# Reading a minibinder's interface with an ankyrin repeat protein

The starting design is a 64-residue minibinder that lays two helices and their connecting loop against an ankyrin repeat domain-containing protein from Alphaproteobacteria.

Target: MAGDDENDDTVEQSSAQTDDRENDVRRPRAAPQGPVDPDPNFINAARMAELPVMQAWIDKGANVNIQEPSTGATALHFAAAMKARPAINWLAKCDGIDFLIKDKNGRLPSALAFEVADDPVIGRYLASKQAKQAQERGIDMKSFFA

Starting binder: QLSEAFKTPAARRRLRGRYEFMKTFIRVLETGEEPSLNEEEDTGEPSDEEFAEMLAAIEAFLRQ

The predicted pose of the binder on its target:
Amino acid sequence: MAGDDENDDTVEQSSAQTDDRENDVRRPRAAPQGPVDPDPNFINAARMAELPVMQAWIDKGANVNIQEPSTGATALHFAAAMKARPAINWLAKCDGIDFLIKDKNGRLPSALAFEVADDPVIGRYLASKQAKQAQERGIDMKSFFA
Amino acid sequence: QLSEAFKTPAARRRLRGRYEFMKTFIRVLETGEEPSLNEEEDTGEPSDEEFAEMLAAIEAFLRQ
Repeated sequence: MAGDDENDDTVEQSSAQTDDRENDVRRPRAAPQGPVDPDPNFINAARMAELPVMQAWIDKGANVNIQEPSTGATALHFAAAMKARPAINWLAKCDGIDFLIKDKNGRLPSALAFEVADDPVIGRYLASKQAKQAQERGIDMKSFFA
Repeated sequence: QLSEAFKTPAARRRLRGRYEFMKTFIRVLETGEEPSLNEEEDTGEPSDEEFAEMLAAIEAFLRQ
């Protein structure tokens, strides 16, 4: 099923708002802006295998298991699809990493390694981490064949 | 003729992925052996006969 429902993202026509702050001449030099949401930037860094940037976003509170809303994909999914071995290795060592998150197509990260990256080495590595966590959680491995 | 399960290249990658996943899970649960990211990549392309065997193995496993 082709999923191109709507490619229209041009609804930002009223971007004429201004940032007027001339209300108080005694105002100290303010911080330039509020905090950036770290989660989407963490995912992008993972796809690019930018390990120091990934660490920096984790330090700023990024959720290592955050799922991109449109795909349900985690950093592990993206890294697997892109064959980003340094990012996969780094993610595997992160506290709280969850190897068993499925994207919106029901795929674990290992499935992307096998099917998108066509990389059985990465696929088997991720499958082994998934097996260990499934065993720890008491999950029947047959449930992944649905 | 070829099964729908491996008729196309995409179906073949999916079938191989399901088979490799099954084997890896079993190996980890039985032996604790874990592959590494630094292993050499397998280079052989499975034959149609080998894909049929992968499918049969998965089906047999699921019937247990």

Every structure and binding outcome here is a computed prediction, with no experimental measurement behind it.

The binder's first helix runs along the target from E115 to F145, its loop passes target R85, V121 and R124, and its second helix meets target M141, K142 and F145. Each candidate mutates the current lead, the best design so far, and is compared with it. Mutations always name binder residues.

## 1. L29→M

Binder L29, in the first helix, rests against target Q135. True or false: L29→M is predicted to weaken binding.

False; predicted binding barely shifts, and the starting design remains the current lead. Methionine also reaches Q135, so either nonpolar side chain seems adequate here.

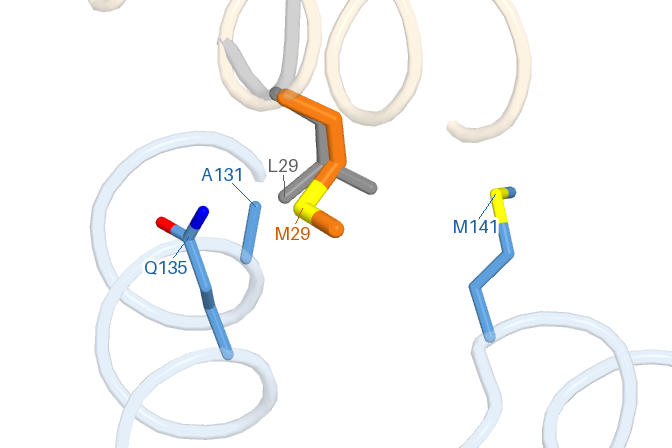
L29→M near target A131, Q135 and M141, with the old side chain gray, the new one orange and target residues blue. Here and below, any dashes link polar atoms that lie close in one sampled model; the text goes by what most predictions agree on, which may be fewer bonds.

## 2. R13→V

Binder R13, in the first helix, lies against target E115 and D118 and hydrogen-bonds to the E115 backbone. Can I order R13→V without worrying about losing binding?

No, predicted binding drops, so the mutation is left behind. Valine touches only E115 and cannot donate a side-chain hydrogen bond. This acidic patch probably prefers arginine's reach and positive charge.

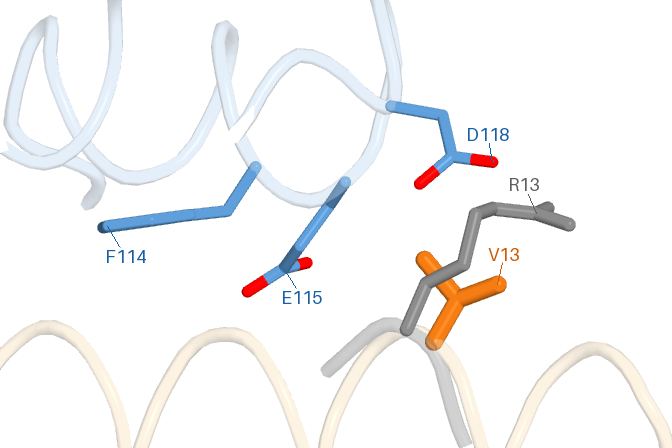
R13→V beside target F114, E115 and D118.

## 3. R14→Y

Binder R14, next along the helix, leans on target E115. Would R14→Y strengthen the predicted grip?

No, it stays roughly where it was, and the current lead stands. Tyrosine keeps the E115 contact, while binder F61 picks up target F145. A positive charge appears unnecessary at position 14.

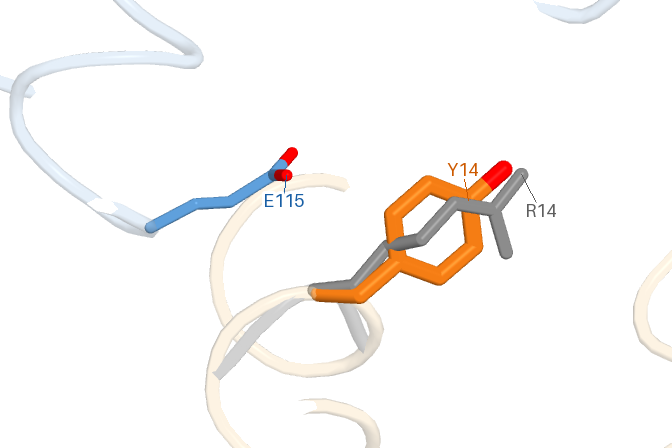
R14→Y beside target E115.

## 4. R16→I + V28→P + L37→I

In the binder's first helix, R16 grazes target P120, and V28 meets target S128, A131 and K132. In the loop, L37 nestles among target R85, I88, N89, I122 and Y125, its backbone hydrogen-bonding to R85. True or false: R16→I + V28→P + L37→I weakens modelled binding.

True, and by a wide margin, so the candidate is discarded. Binder I16 reaches target F114, but P28 makes no lasting contact and I37 loses N89 and the hydrogen bond. Binder E20 also loses its salt bridge to target R124. Proline may distort the helix, though the mutations' effects cannot be separated.

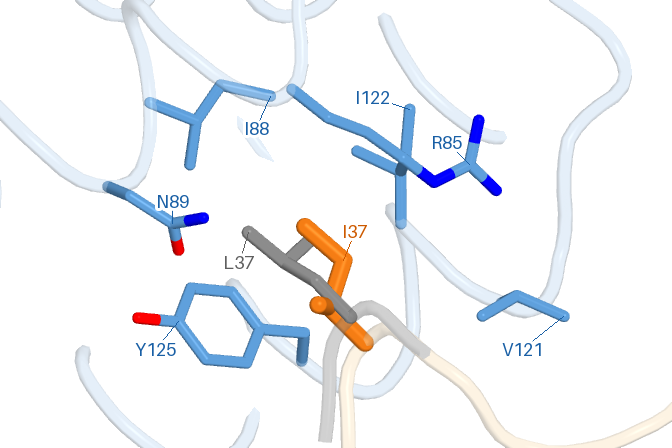
L37→I among target R85, I88, N89, I122 and Y125.

## 5. E20→F + L37→A + E41→T

Binder E20, in the first helix, touches target F114 and pairs with R124. In the loop, L37 fills its pocket and E41 rests on target V121. Can I order E20→F + L37→A + E41→T without risking binding?

No, predicted binding falls steeply, and none is kept. Binder F20 retains target F114 without the salt bridge, T41 meets target P120, and A37 has no stable contact. Binder R13 also leaves its acidic patch. The vacated pocket and lost charge pair may both contribute.

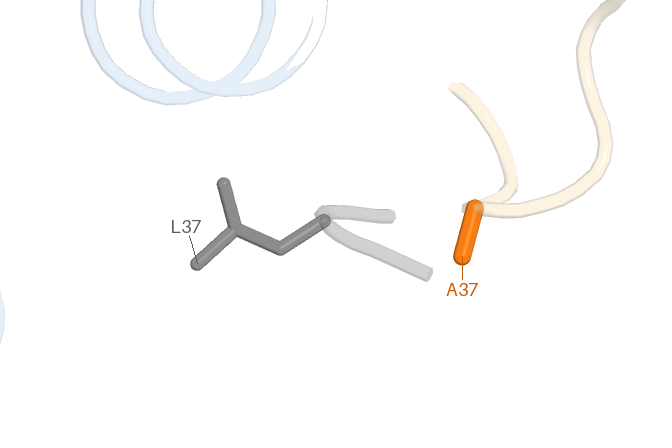
L37→A, with the old binder overlaid on the new pose and no target residue near enough to draw.

## 6. R14→Y + E39→D + D42→Y

Binder R14 touches target E115. In the loop, E39 forms a salt bridge with target R124, while D42 has no regular partner. Would R14→Y + E39→D + D42→Y tighten the modelled grip?

No, it is about the same, and the current lead stays. Binder Y14 keeps target E115, Y42 finds no partner, and the shorter D39 gives up R124 and just brushes V121. That salt bridge seems dispensable here, perhaps because binder E20 still pairs with R124.

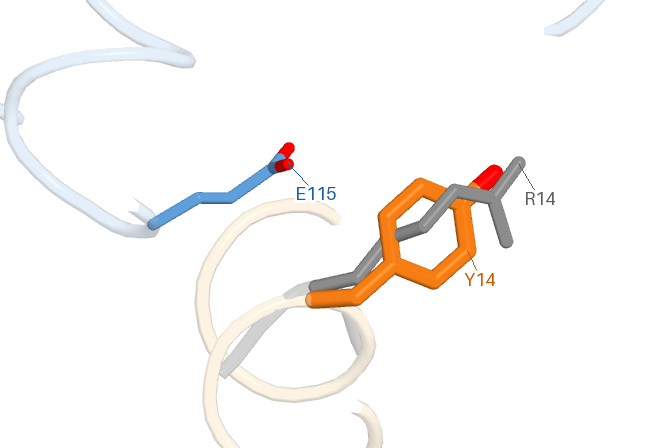
R14→Y next to target E115.

## 7. F21→L

Binder F21, in the first helix, sits among target L108, A127, F144 and F145. True or false: F21→L lowers predicted affinity.

True, it falls sharply, and phenylalanine stays. Leucine keeps only A127 and F145, while binder F25 loses target A134 and binder I58 loses target F145. Being hydrophobic is apparently not enough: this hollow seems to need the ring's breadth.

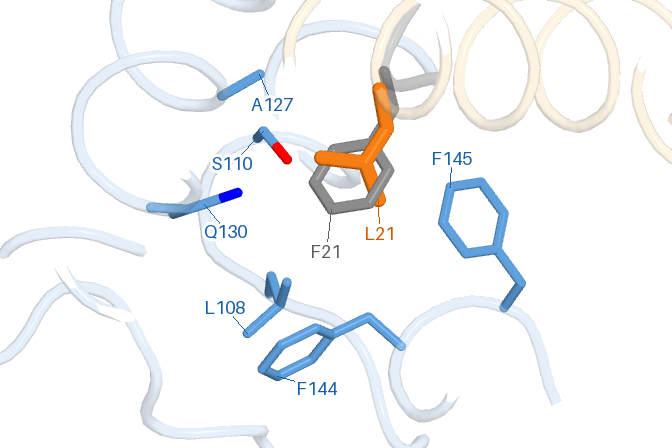
F21→L among target L108, A127, F144 and F145.

## 8. L37→Q + E39→D + E41→K

In the binder's loop, L37 occupies the pocket by target I88 and Y125, E39 pairs with target R124, and E41 touches target V121. Can I order L37→Q + E39→D + E41→K and expect binding to hold?

No, predicted binding is far weaker, and the set is dropped. Binder Q37 and K41 make no sustained contacts, and D39 only skims target V121. Since E39→D was tolerated in candidate 6, suspicion falls on the other two mutations.

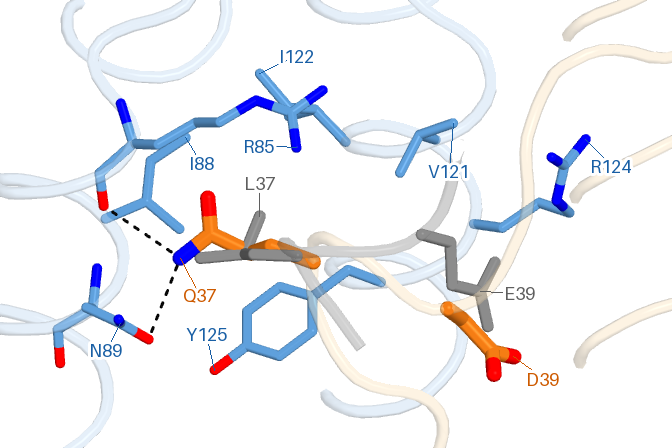
L37→Q and E39→D near target I88, V121, R124 and Y125.

## 9. I58→E

Binder I58, in the second helix, lies against target F145. Would I58→E strengthen the predicted grip?

No, it weakens it, so the current lead is unchanged. Glutamate hardly reaches F145, binder R18 loses that ring too, and binder F61 loses its backbone hydrogen bond to target K142. A charged group probably makes poor cover for an aromatic surface.

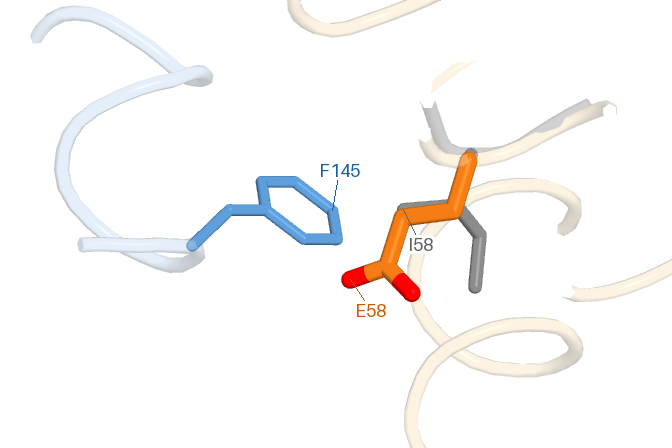
I58→E beside target F145.

## 10. L37→Q

Binder L37 contacts target R85, I88, N89, I122 and Y125. True or false: L37→Q alone weakens computed binding.

True, and severely, so leucine stays. Glutamine holds only Y125, and nearby binder P35 and E41 lose target R124 and V121. This isolated mutation suggests that leucine anchors the loop in a largely nonpolar pocket, where a polar amide fits badly.

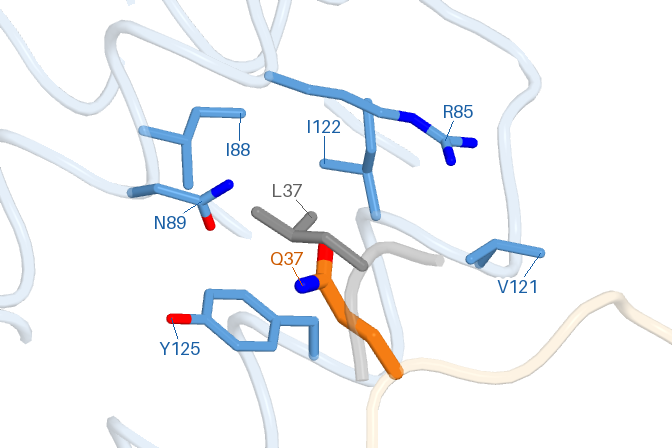
L37→Q among target R85, I88, N89, I122 and Y125.

## 11. I26→K + L29→Q + L37→M

In the binder's first helix, I26 grazes target M141 and L29 meets target Q135, while L37 holds the loop's pocket. Can I order I26→K + L29→Q + L37→M without fear of losing binding?

No, binding is expected to drop, and these are not carried forward. Binder K26 drifts from the target and Q29 scarcely meets Q135. M37 keeps the pocket contacts except I122, which may explain why the loss is milder than with the earlier replacements for L37. The polar helix mutations could share the blame.

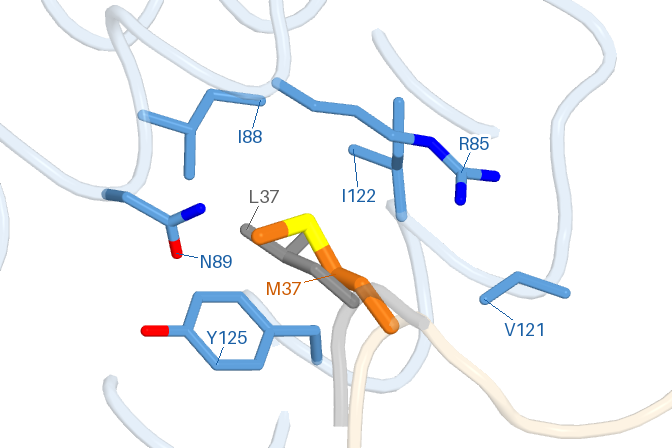
L37→M among target R85, I88, N89, I122 and Y125.

## 12. E41→P

Binder E41, in the loop, rests on target V121. Would E41→P strengthen the modelled grip?

Yes, predicted binding improves, and this candidate becomes the current lead. Proline only brushes V121, but neighbouring binder D42 now meets target P120. Proline may stiffen the loop in a useful shape, and it removes a negative charge near target D118 and D119. The contacts alone do not settle the cause.

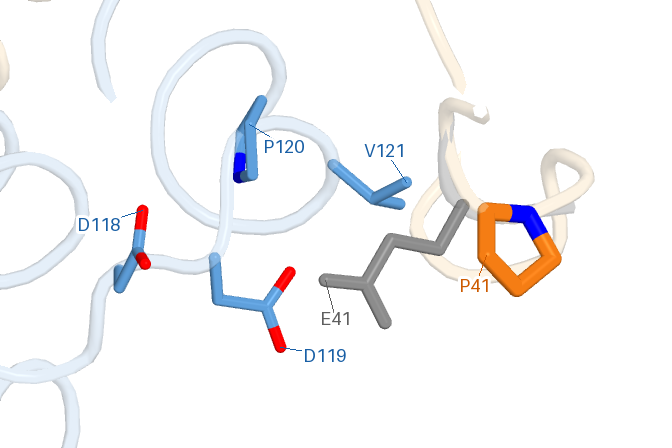
E41→P near target D118, D119, P120 and V121.

## 13. T24→V

Binder T24, in the first helix, touches target A127 and S128. True or false: T24→V reduces predicted binding.

False; it hardly moves, and the current lead keeps threonine. The similarly shaped valine preserves those contacts and adds target R124, while binder I26 settles against target M141. Threonine's hydroxyl seems to matter little.

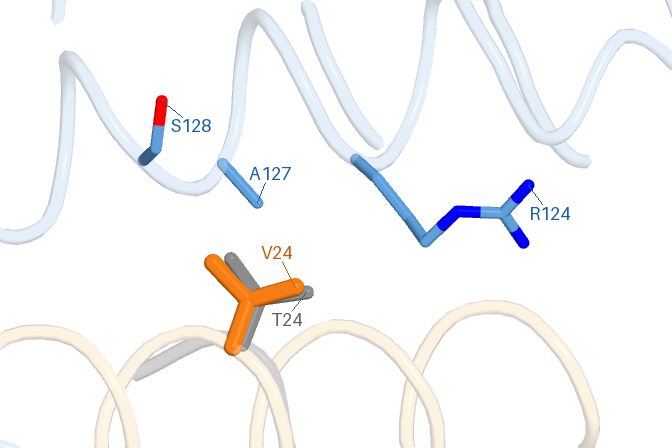
T24→V beside target R124, A127 and S128.

## 14. R13→G + R14→Y + F21→L

Binder R13 engages target E115 and D118, and R14 touches E115. In the current lead, F21 contacts target L108, A127, M141, F144 and F145. Can I order R13→G + R14→Y + F21→L without sacrificing binding?

No, predicted binding plunges, and the candidate is set aside. Binder G13 merely grazes target F114 and E115, Y14 keeps E115, and L21 retains only A127. The loss fits the earlier single mutations at positions 13 and 21.

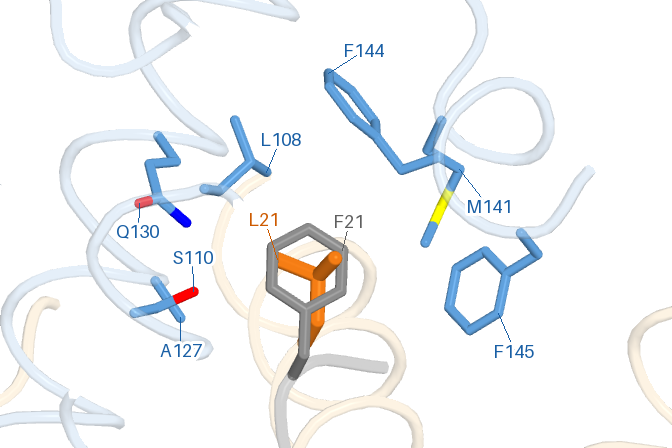
F21→L among target L108, A127, M141, F144 and F145.

## 15. E20→I + L37→K + E39→L

Binder E20 and E39 pair with target R124 and touch F114 and V121, respectively. Binder L37 now lies against target I88, N89, I122 and Y125. Would E20→I + L37→K + E39→L improve the predicted grip?

No, it becomes much weaker, and none is adopted. Binder I20 touches target F114 and R124 without a charge pair, K37 just skims target Y125, and L39 loses contact. Placing a charge at the nonpolar pocket while removing R124's acidic partners probably loosens the loop.

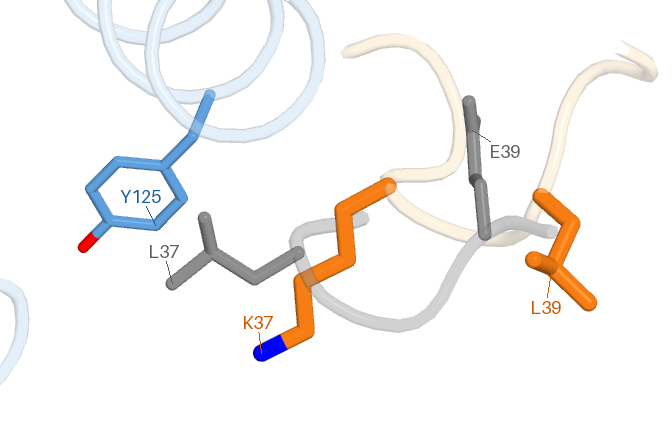
L37→K and E39→L near target Y125, with the old binder overlaid on the new pose.

## 16. E39→F + P41→I + Q64→E

Binder E39 meets target V121 and R124, P41 brushes V121, and the terminal Q64 makes a backbone hydrogen bond to target K142. True or false: E39→F + P41→I + Q64→E weakens modelled binding.

True, greatly, so the current lead stands. Binder E64 keeps the hydrogen bond, but F39 moves to target R85 and I41 has no firm contact. Binder E34 and P35 lose target S128 and R124, suggesting a displaced loop, though no single mutation can be blamed.

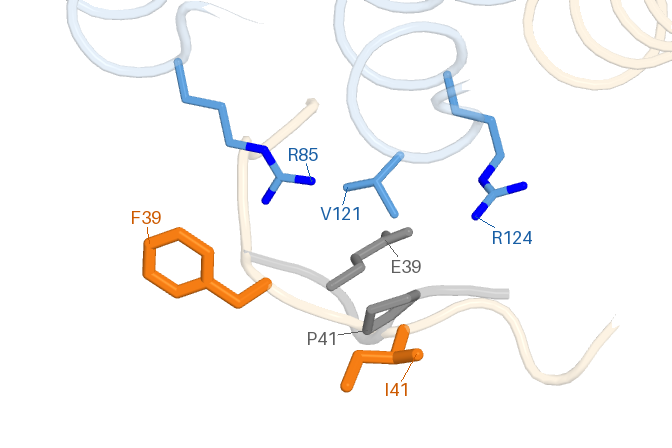
E39→F and P41→I near target R85, V121 and R124.

## 17. L62→Y

Binder L62, in the second helix, sits against target F145. Can I order L62→Y without worrying about weaker binding?

No, predicted binding declines, and leucine stays. Tyrosine lies against target K142 instead, and binder F21 loses target L108 and F144. The bulkier ring probably disturbs the hydrophobic cluster around F145.

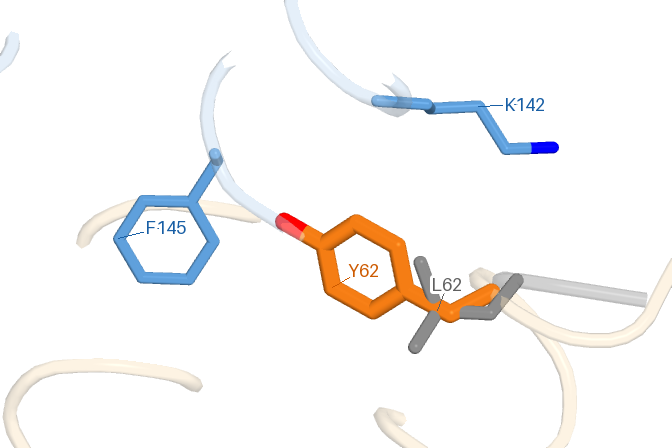
L62→Y beside target K142 and F145.

## 18. E20→R + F25→L + E34→M

Binder E20 pairs with target R124, and F25, a turn further along, touches target A131 and M141. In the loop, E34 touches target S128 and forms salt bridges with K129 and K132. Would E20→R + F25→L + E34→M strengthen the computed grip?

No, it weakens considerably, and the set is discarded. Binder R20 pairs with target D118 instead, L25 keeps only M141, and M34 touches S128 and K129 without salt bridges. Binder R14 gains a salt bridge to target E115, but that apparently cannot offset the smaller side chain at 25 and the lost acids.

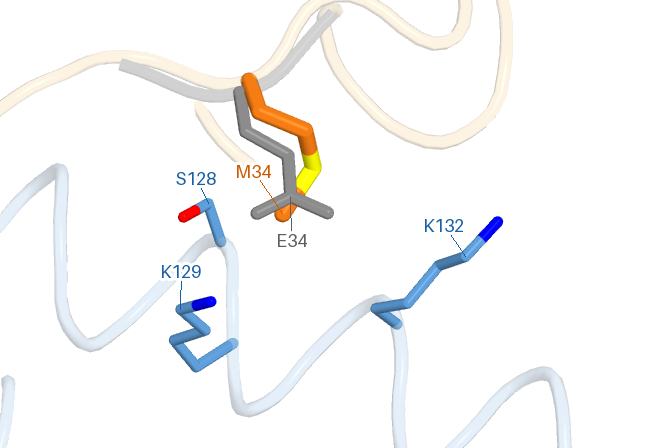
E34→M beside target S128, K129 and K132.

## 19. P35→S + T43→P + I58→L

In the binder's loop, P35 rests on target R124 and S128, while T43 has no consistent contact. Binder I58 touches target F145. True or false: P35→S + T43→P + I58→L lowers predicted affinity.

False, predicted binding strengthens, and the candidate becomes the current lead. Binder S35 keeps target R124 and adds a backbone hydrogen bond to S128, L58 still covers F145, and P43 stays clear of the target. Binder E34 loses its salt bridge to target K132. The new hydrogen bond, a stiffer loop or leucine's fit could each help, but none is tested alone.

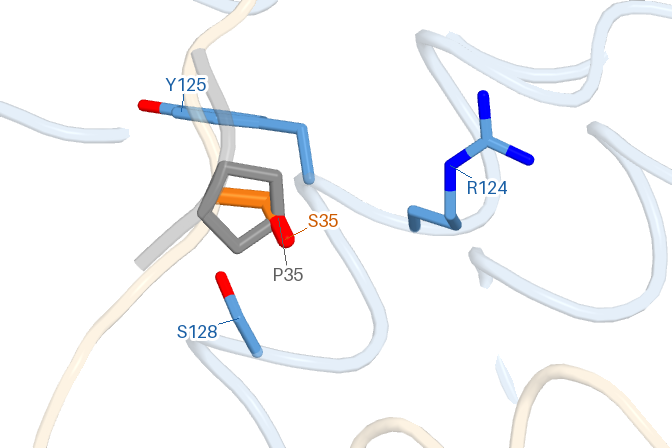
P35→S beside target R124, Y125 and S128.

## What this target wants from a binder

The best design overall is candidate 19, carrying P35→S + E41→P + T43→P + I58→L. Its interface is modelled with confidence, and it is predicted to bind better than the start.

Final binder: QLSEAFKTPAARRRLRGRYEFMKTFIRVLETGEESSLNEEPDPGEPSDEEFAEMLAALEAFLRQ

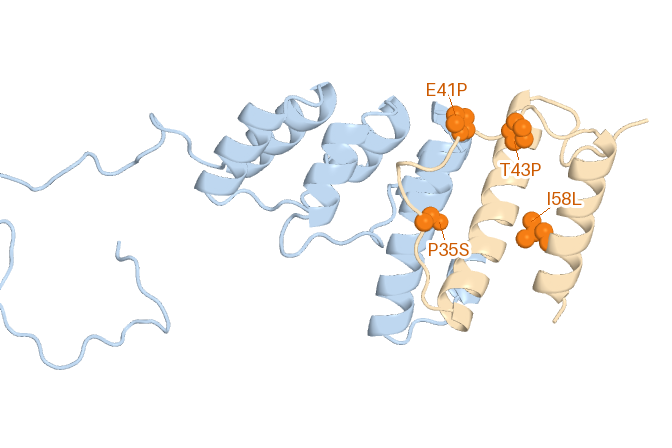
The final complex, with the target pale blue, the binder pale orange and side chains that differ from the start as orange spheres.

The predictions favor two hydrophobic anchors on the binder: an aromatic F21 against target L108, A127, F144 and F145, and L37 against target I88, I122 and Y125. Aliphatic side chains at binder 58 and 62 help cover target F145, and binder R13 suits the acidic patch at target E115 and D118.

Binder F25, V28 and the acids E20 and E34, which face target R124 and K129, also look worth keeping, although they are changed only in combinations. In the loop, the predictions favor proline at 41 and, as a group with L58, serine at 35 and proline at 43. Binder positions 14, 24 and 29 tolerate the single mutations tried.

The predictions argue against shrinking F21 or R13, putting a small, polar or charged side chain at 37, an acid at 58 or tyrosine at 62, and, less certainly, placing proline within the first helix or stripping target R124 of its acidic partners.